User: The target is a DUF4174 domain-containing protein from Algoriphagus sanaruensis.

Target sequence: MIWMLFLLLVSFQETPQKPKDLVWKYRILIIQGRNEPKLFEETLKAEIEERKLALFWFSEGKLEKTIYPKRIDEASFLSLIEKKERWILIGLDGGKKAVGVEDPDFETLKKIIDSMPMRRLERSRNG

Starting minibinder: QEKKEIIEMLKILEKKLDKNPGNEGYKRMKEEAEMLKELMKEGKFDAKDQREVLDVLLKGVNQ

Predicted complex (target, then binder):
Amino acid sequence: MIWMLFLLLVSFQETPQKPKDLVWKYRILIIQGRNEPKLFEETLKAEIEERKLALFWFSEGKLEKTIYPKRIDEASFLSLIEKKERWILIGLDGGKKAVGVEDPDFETLKKIIDSMPMRRLERSRNG
Amino acid sequence: QEKKEIIEMLKILEKKLDKNPGNEGYKRMKEEAEMLKELMKEGKFDAKDQREVLDVLLKGVNQ
């Protein structure tokens, strides 16, 4: 009985993902602040997924909402954004591409992402 | 000349990616490289854009 519970716990213990685990798989948007960003609307989901964008909204140091299917190491993601920044955008290569102090605007984020070389490659395949 | 240089960059990239076949990031970069090669065959993606993509990928494998 007890050793079976131990085996189940070991089997279910997944290592929380870190920003490095998303490199070359997702672009990362980290948002911090008490106000929910207007990015979690169902109408935006397709465009977010098309751009391989993982979203993480932190409020008071805790992850409140995300568009990403796996558990994360919250401290490691939160460490990517400075306290004065409302949001930070990280490219596929893991590099910091843009920051903002105002609420994130998806049209602005879309323009930034669509200007990236890897995004232009993705779009050319579809056109 | 410019096309020759881009082909050489692609050769270097693929050689580096193949040295670490189990790396998940390298697997994703290889997919991007294959997409680039397809577009080069179709003539849809100009040489400047091809170079910019290769610069990003080469920086990624040199890290």
């Amino acid at each position: 009985m007890i050793w079976m519970l131990f085996l189940l716990l070991v089997s279910f213990q997944e290592t929380p993902q870190k920003p490095k685990d998303l490199v070359w798989k997702y672009r990362i948007l980290i948002i911090q602040g008490r106000n929910e960003p207007k990015l979690f609307e169902e109408t935006l989901k397709a465009e977010i997924e098309e751009r391989k964008l993982a979203l993480f909204w932190f409020s008071e140091g805790k992850l409140e909402k995300t568009i990403y299917p796996k558990r994360i190491d919250e401290a490691s993601f939160l460490s990517l954004i400075e306290k004065k920044e409302r949001w930070i955008l990280i490219g596929l290569d893991g590099g910091k591409k843009a920051v903002g102090v105002e609420d994130p605007d998806f049209e602005t984020l879309k323009k930034i992402i669509d200007s990236m070389p890897m995004r232009r490659l993705e779009r050319s395949r579809n056109g | 000349q410019e096309k020759k240089e881009i082909i050489e960059m692609l050769k270097i990239l693929e050689k580096k990616l193949d040295k670490n076949p189990g790396n998940e990031g390298y697997k994703r970069m290889k997919e991007e490289a294959e997409m680039l090669k397809e577009l080069m065959k179709e003539g849809k993606f100009d040489a400047k854009d091809q170079r910019e993509v290769l610069d990003v990928l080469l920086k990624g494998v040199n890290q």

Reply: All structures and binding outcomes here are computed predictions, and none is measured in an assay.

User: Does V56→S cost us anything in binding to the target?

Reply: Yes, much of the predicted binding is lost. V56, on the binder's third helix, lies against the target's W24, P117 and M118. With serine, the binder has no reliably modelled position on the target. A small polar side chain probably covers those nonpolar residues poorly.

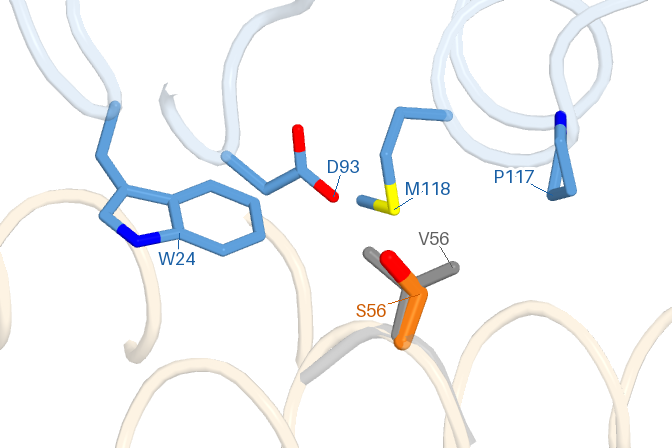
V56→S laid onto the earlier design's pose near W24, P117 and M118, with the old side chain gray, the new one orange and target residues blue. These views use one predicted model apiece and draw its polar contacts as dashes; the description keeps to bonds found in a majority of the models.

User: Is binding impaired by V53→I?

Reply: Yes, severely, in the prediction. V53, a turn earlier on that helix, nestles against the target's P117, M118 and L121. Isoleucine adds only one carbon, yet the modelled complex becomes uncertain. That suggests a snug site with little spare room.

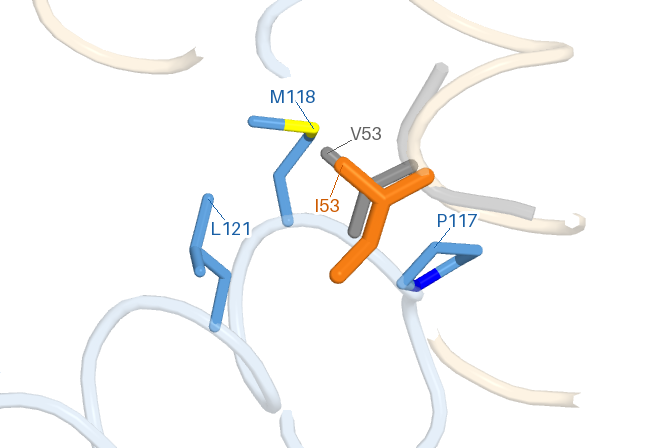
V53→I with target residues P117, M118 and L121.

User: Does G25→N reduce binding to the target?

Reply: No, it increases predicted binding, and this candidate becomes the current lead. G25, on the binder's second helix, only grazes the target's W24. Asparagine supplies a side chain that rests against the tryptophan. The added contact may explain the gain, and replacing a flexible glycine could also steady the helix.

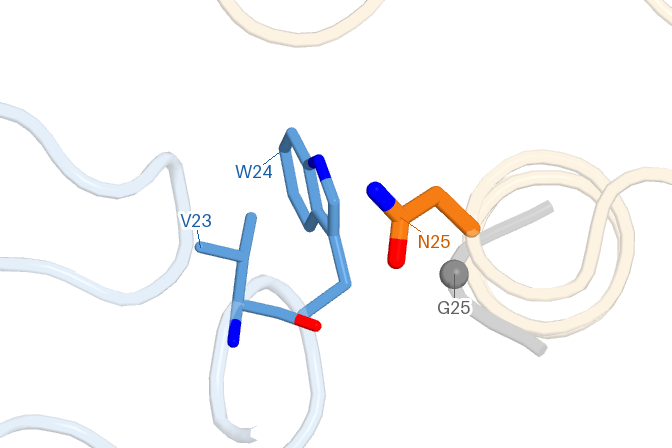
G25→N beside the target's V23 and W24.

User: How's binding affected by L39→R?

Reply: It isn't, really, in the prediction, so we keep leucine. L39, on the second helix, touches the target's S124 and R125. Arginine retains both contacts and hydrogen-bonds to S124, but it puts a positive charge near R125, and the binder's M35 loses touch with that residue. The gains and losses may cancel.

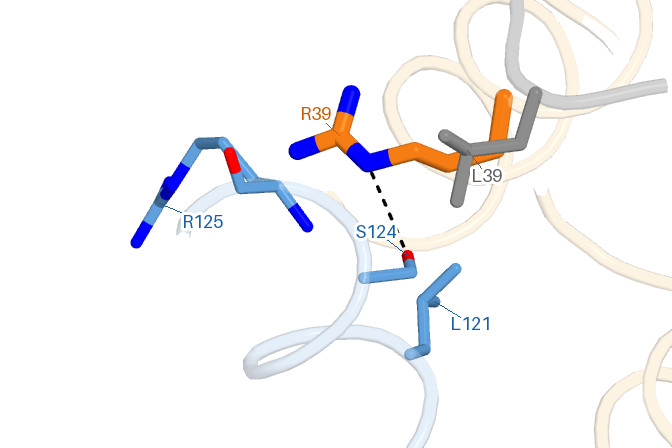
L39→R near the target's L121, S124 and R125.

User: Do E52→V and V53→M together cost us any binding?

Reply: Yes, the predicted loss is large. In the current lead, E52 on the third helix touches the target's P117 and forms a salt bridge with R120, while V53 sits against P117, M118 and L121. This candidate yields no dependable binding arrangement. Crowding at 53 would fit the isoleucine result, but the acid is removed too, so neither change can be singled out.

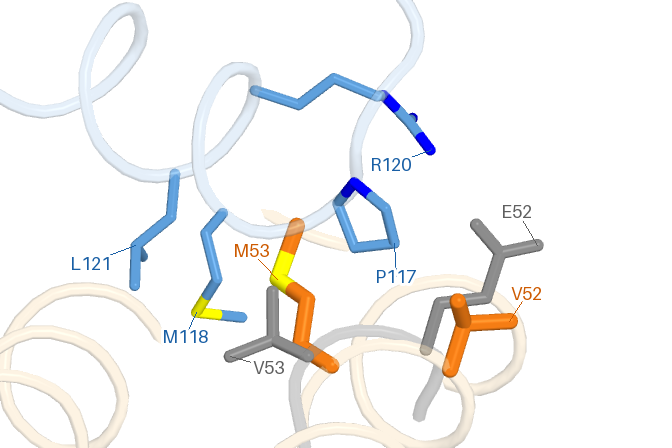
E52→V and V53→M with the target's P117, M118, R120 and L121.

User: Is binding impaired by N25→F with R28→N?

Reply: Yes, predicted binding is weaker. On the second helix, phenylalanine at 25 keeps the contact with the target's W24 and also reaches V23. Asparagine at 28 still touches the target's W24 and K25 and removes a positive charge near that lysine, but it lacks arginine's hydrogen bond to the V23 backbone. Elsewhere, the binder's E38 pairs with R125 and its L39 meets L121, while its E32 nears the like-charged E122. These mixed effects don't identify which change is responsible.

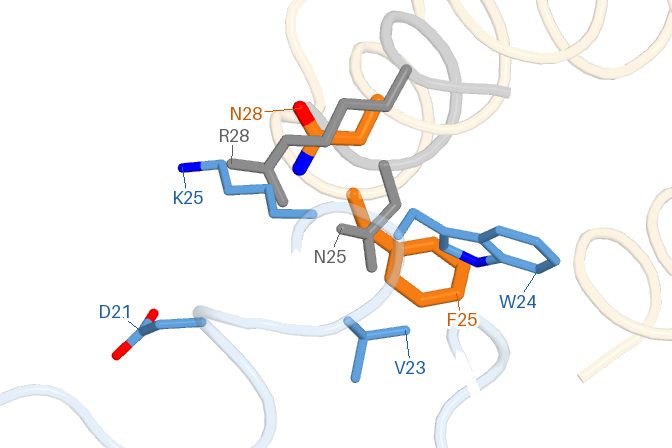
N25→F and R28→N near the target's V23, W24 and K25.

User: Does M29→V reduce binding to the target?

Reply: Yes, it sharply reduces predicted binding. Both residues touch the target's W24 from the second helix, so the contacts alone don't explain it. Methionine's long, flexible chain may fit the ring better, and valine, branched close to the backbone, is less suited to a helix.

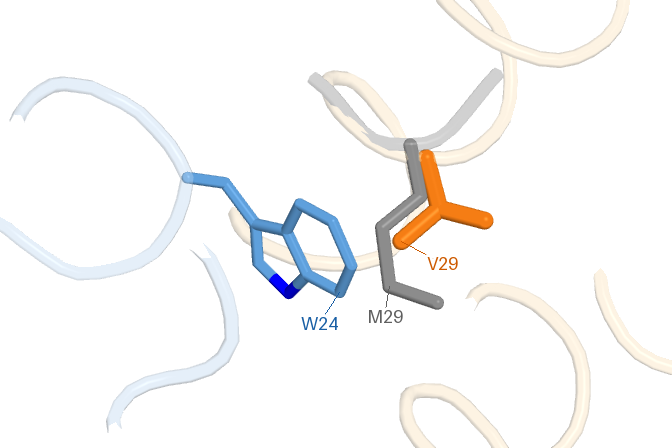
M29→V beside the target's W24.

User: How's binding affected by L36→P?

Reply: Very negatively, as modelled. Proline still touches the target's L121, as leucine does, but the binder shifts, and its E32 trades a salt bridge with the target's K52 for one with R125. Proline cannot donate a backbone hydrogen bond, so it probably distorts the second helix.

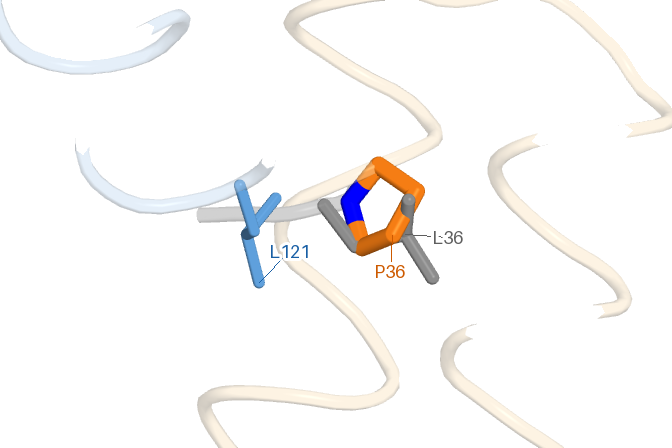
L36→P beside the target's L121.

User: Does E52→D cost us anything in binding?

Reply: No cost; predicted binding holds, and the current lead stands. The shorter aspartate still touches the target's P117 but loses the salt bridge to R120. That bridge appears dispensable, at least while the binder's D49 also pairs with R120.

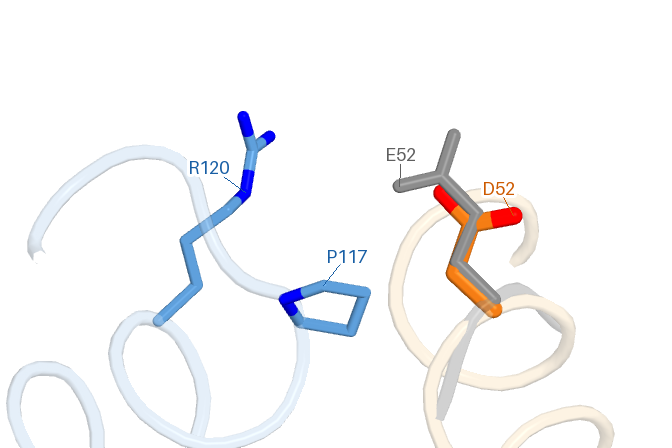
E52→D with the target's P117 and R120.

User: Is binding impaired by D49→L?

Reply: Yes, it's predicted to be far weaker. D49, on the third helix, forms a salt bridge with the target's R120. Leucine replaces that with nonpolar contact against R120 and P117. The cause could be the missing charge or the greasy bulk in its place, and this candidate cannot separate them.

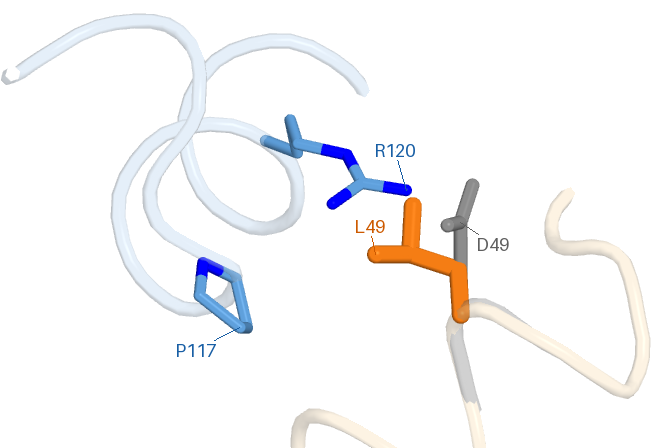
D49→L with the target's P117 and R120.

User: Does D49→G reduce binding to the target?

Reply: No, predicted binding holds, and aspartate stays in the current lead. Glycine gives up the bridge to R120 and makes no lasting target contact, while the binder's L39 gains contact with the target's L121. Since the charge can go, leucine's penalty more likely comes from placing a bulky nonpolar group beside R120.

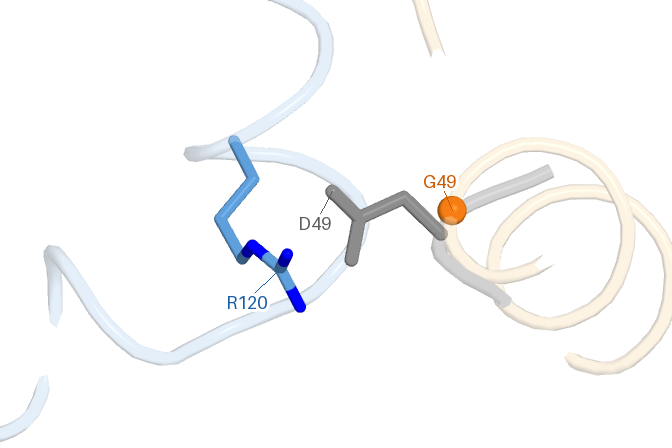
D49→G near the target's R120.

User: How's binding affected by E32→Y?

Reply: Positively, in the prediction, making this the current lead. E32, on the second helix, touches the target's M118 and forms a salt bridge with its K52. Tyrosine lies against W24, L92, M118 and L121 and hydrogen-bonds to the target's K52 and E122. The binder's E38 also gains a salt bridge to R125. Tyrosine probably suits this spot because its ring covers a nonpolar patch while its hydroxyl serves the charged rim.

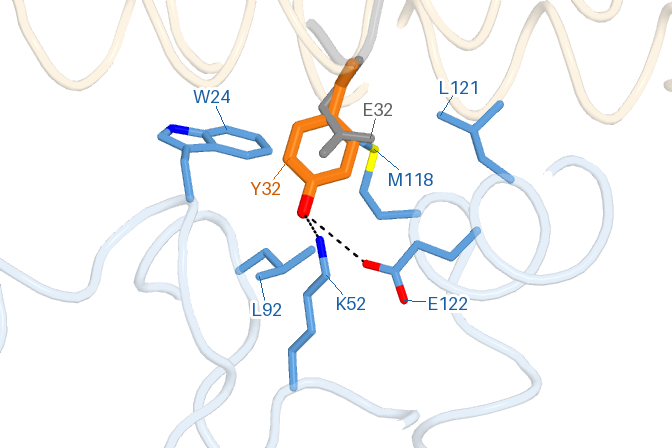
E32→Y among the target's W24, K52, L92, M118, L121 and E122.

User: Do Q1→S and G60→F together cost us any binding?

Reply: No, they gain predicted binding, and both go into the current lead. Position 1, at the binder's tip, has no persistent target contact either way. Neither does G60 on the third helix, but phenylalanine there reaches the target's V23, W24 and D93, while the binder's V56 loses its W24 contact. The new aromatic contact is a plausible explanation, though neither change is tested alone.

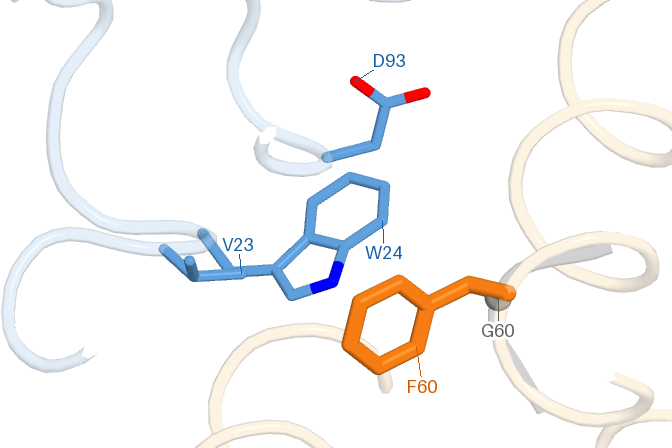
G60→F with the target's V23, W24 and D93.

User: Is binding impaired by E38→W?

Reply: No, it's preserved in the prediction, and we keep glutamate. E38, on the second helix, touches the target's R125 and forms a salt bridge with it. Tryptophan keeps only the contact, while the binder's N25 picks up V23 and its L39 picks up L121. Those additions, or the ring lying against arginine, may offset the lost bridge.

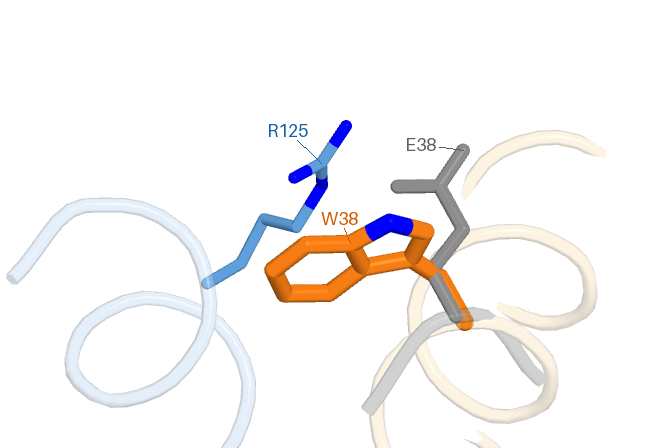
E38→W beside the target's R125.

User: Does V56→S with F60→L reduce binding to the target?

Reply: Yes, predicted binding falls steeply. Valine at 56 contacts the target's P117 and M118, whereas serine only brushes M118. Leucine at 60 keeps W24 and D93 but loses V23. New contacts from the binder's L39 to L121 and D49 to R120 don't compensate. V56→S alone is very damaging in the starting design, so it may suffice here, leaving leucine's own effect unknown.

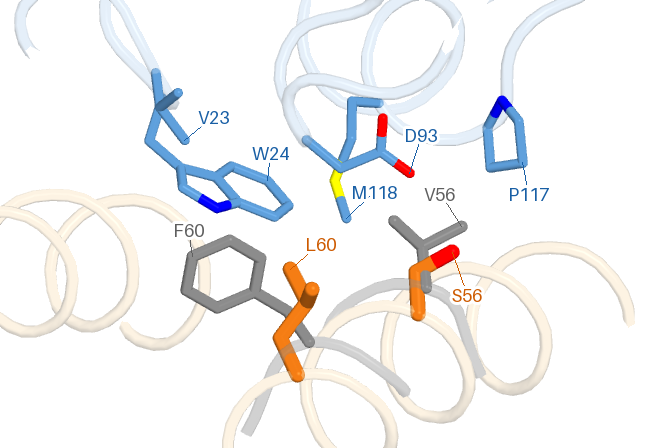
V56→S and F60→L with the target's V23, W24, D93, P117 and M118.

User: How's binding affected by R28→K?

Reply: Hardly at all, as modelled, so arginine stays. Lysine still rests against the target's W24 and K25 but loses the hydrogen bond to the V23 backbone. That bond therefore looks optional, which also weakens it as an explanation for the loss with N25→F and R28→N.

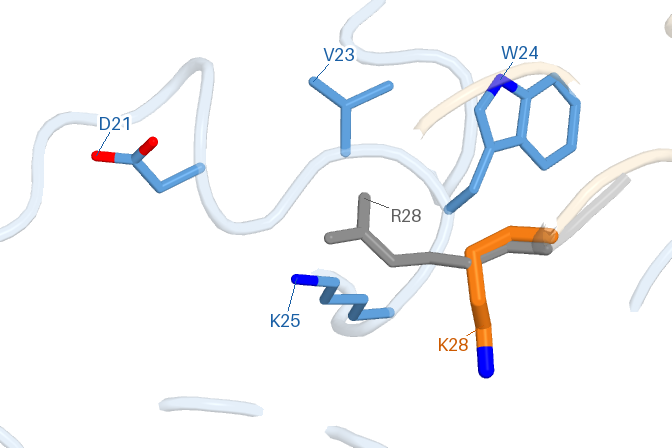
R28→K near the target's V23, W24 and K25.

User: Do L39→M and L57→K together cost us any binding?

Reply: Yes, a great deal of predicted binding is lost. In the current lead, L39 touches the target's S124 and R125, and L57, on the third helix, lies against W24 and M118. With both changes, the binder's placement becomes unreliable. Since position 39 tolerates arginine, a charged lysine in the nonpolar patch is the likelier cause, though it isn't tested alone.

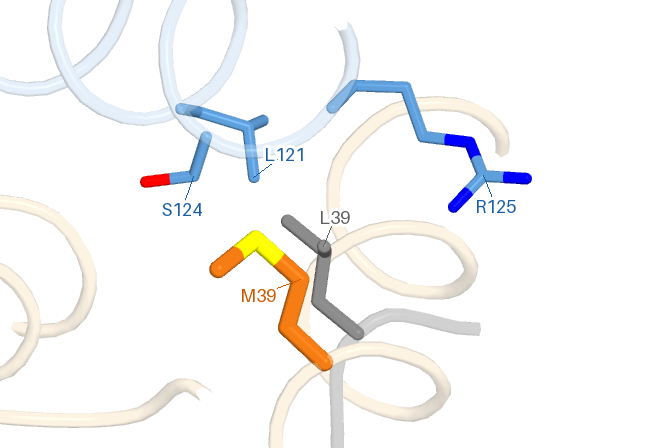
L39→M laid onto the earlier design's pose near the target's L121, S124 and R125.

User: Which design comes out best overall?

Reply: The current lead, carrying Q1→S, G25→N, E32→Y and G60→F. Its predicted binding is far better than the starting design's, and its interface is modelled with confidence.

Final sequence: SEKKEIIEMLKILEKKLDKNPGNENYKRMKEYAEMLKELMKEGKFDAKDQREVLDVLLKFVNQ

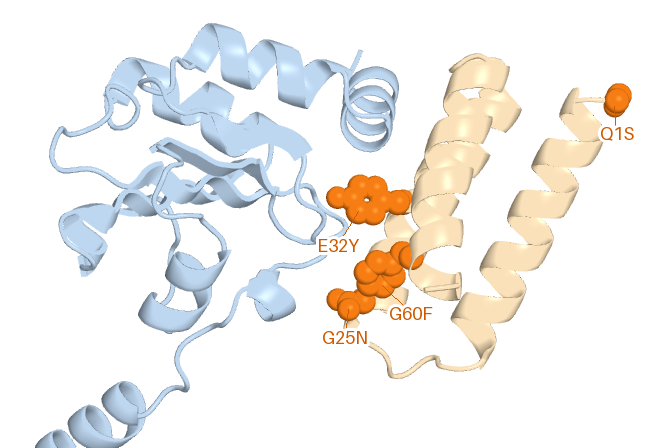
The whole final complex, with the target pale blue, the binder pale orange and side chains that differ from the start as orange spheres.

User: What does this target want from a binder?

Reply: The predictions favor close-fitting, mostly nonpolar coverage of the target's W24, P117, M118 and L121. On the binder, that means methionine at 29, leucine at 36, valines at 53 and 56, and probably leucine at 57. They also favor extending the coverage around W24 with asparagine at 25, a tyrosine at 32 that can hydrogen-bond to the target's K52, and probably phenylalanine at 60. The binder's M35 and F45 touch L121 too, but are untested.

The edges are more forgiving. Binder positions 28, 38 and 39 each accept another long or large side chain, and the salt bridges from 38, 49 and 52 can each be lost without a clear predicted penalty.

The predictions argue against enlarging 53, putting serine at 56, shortening 29 to valine, placing proline at 36 or leucine at 49, and probably against a charge at 57.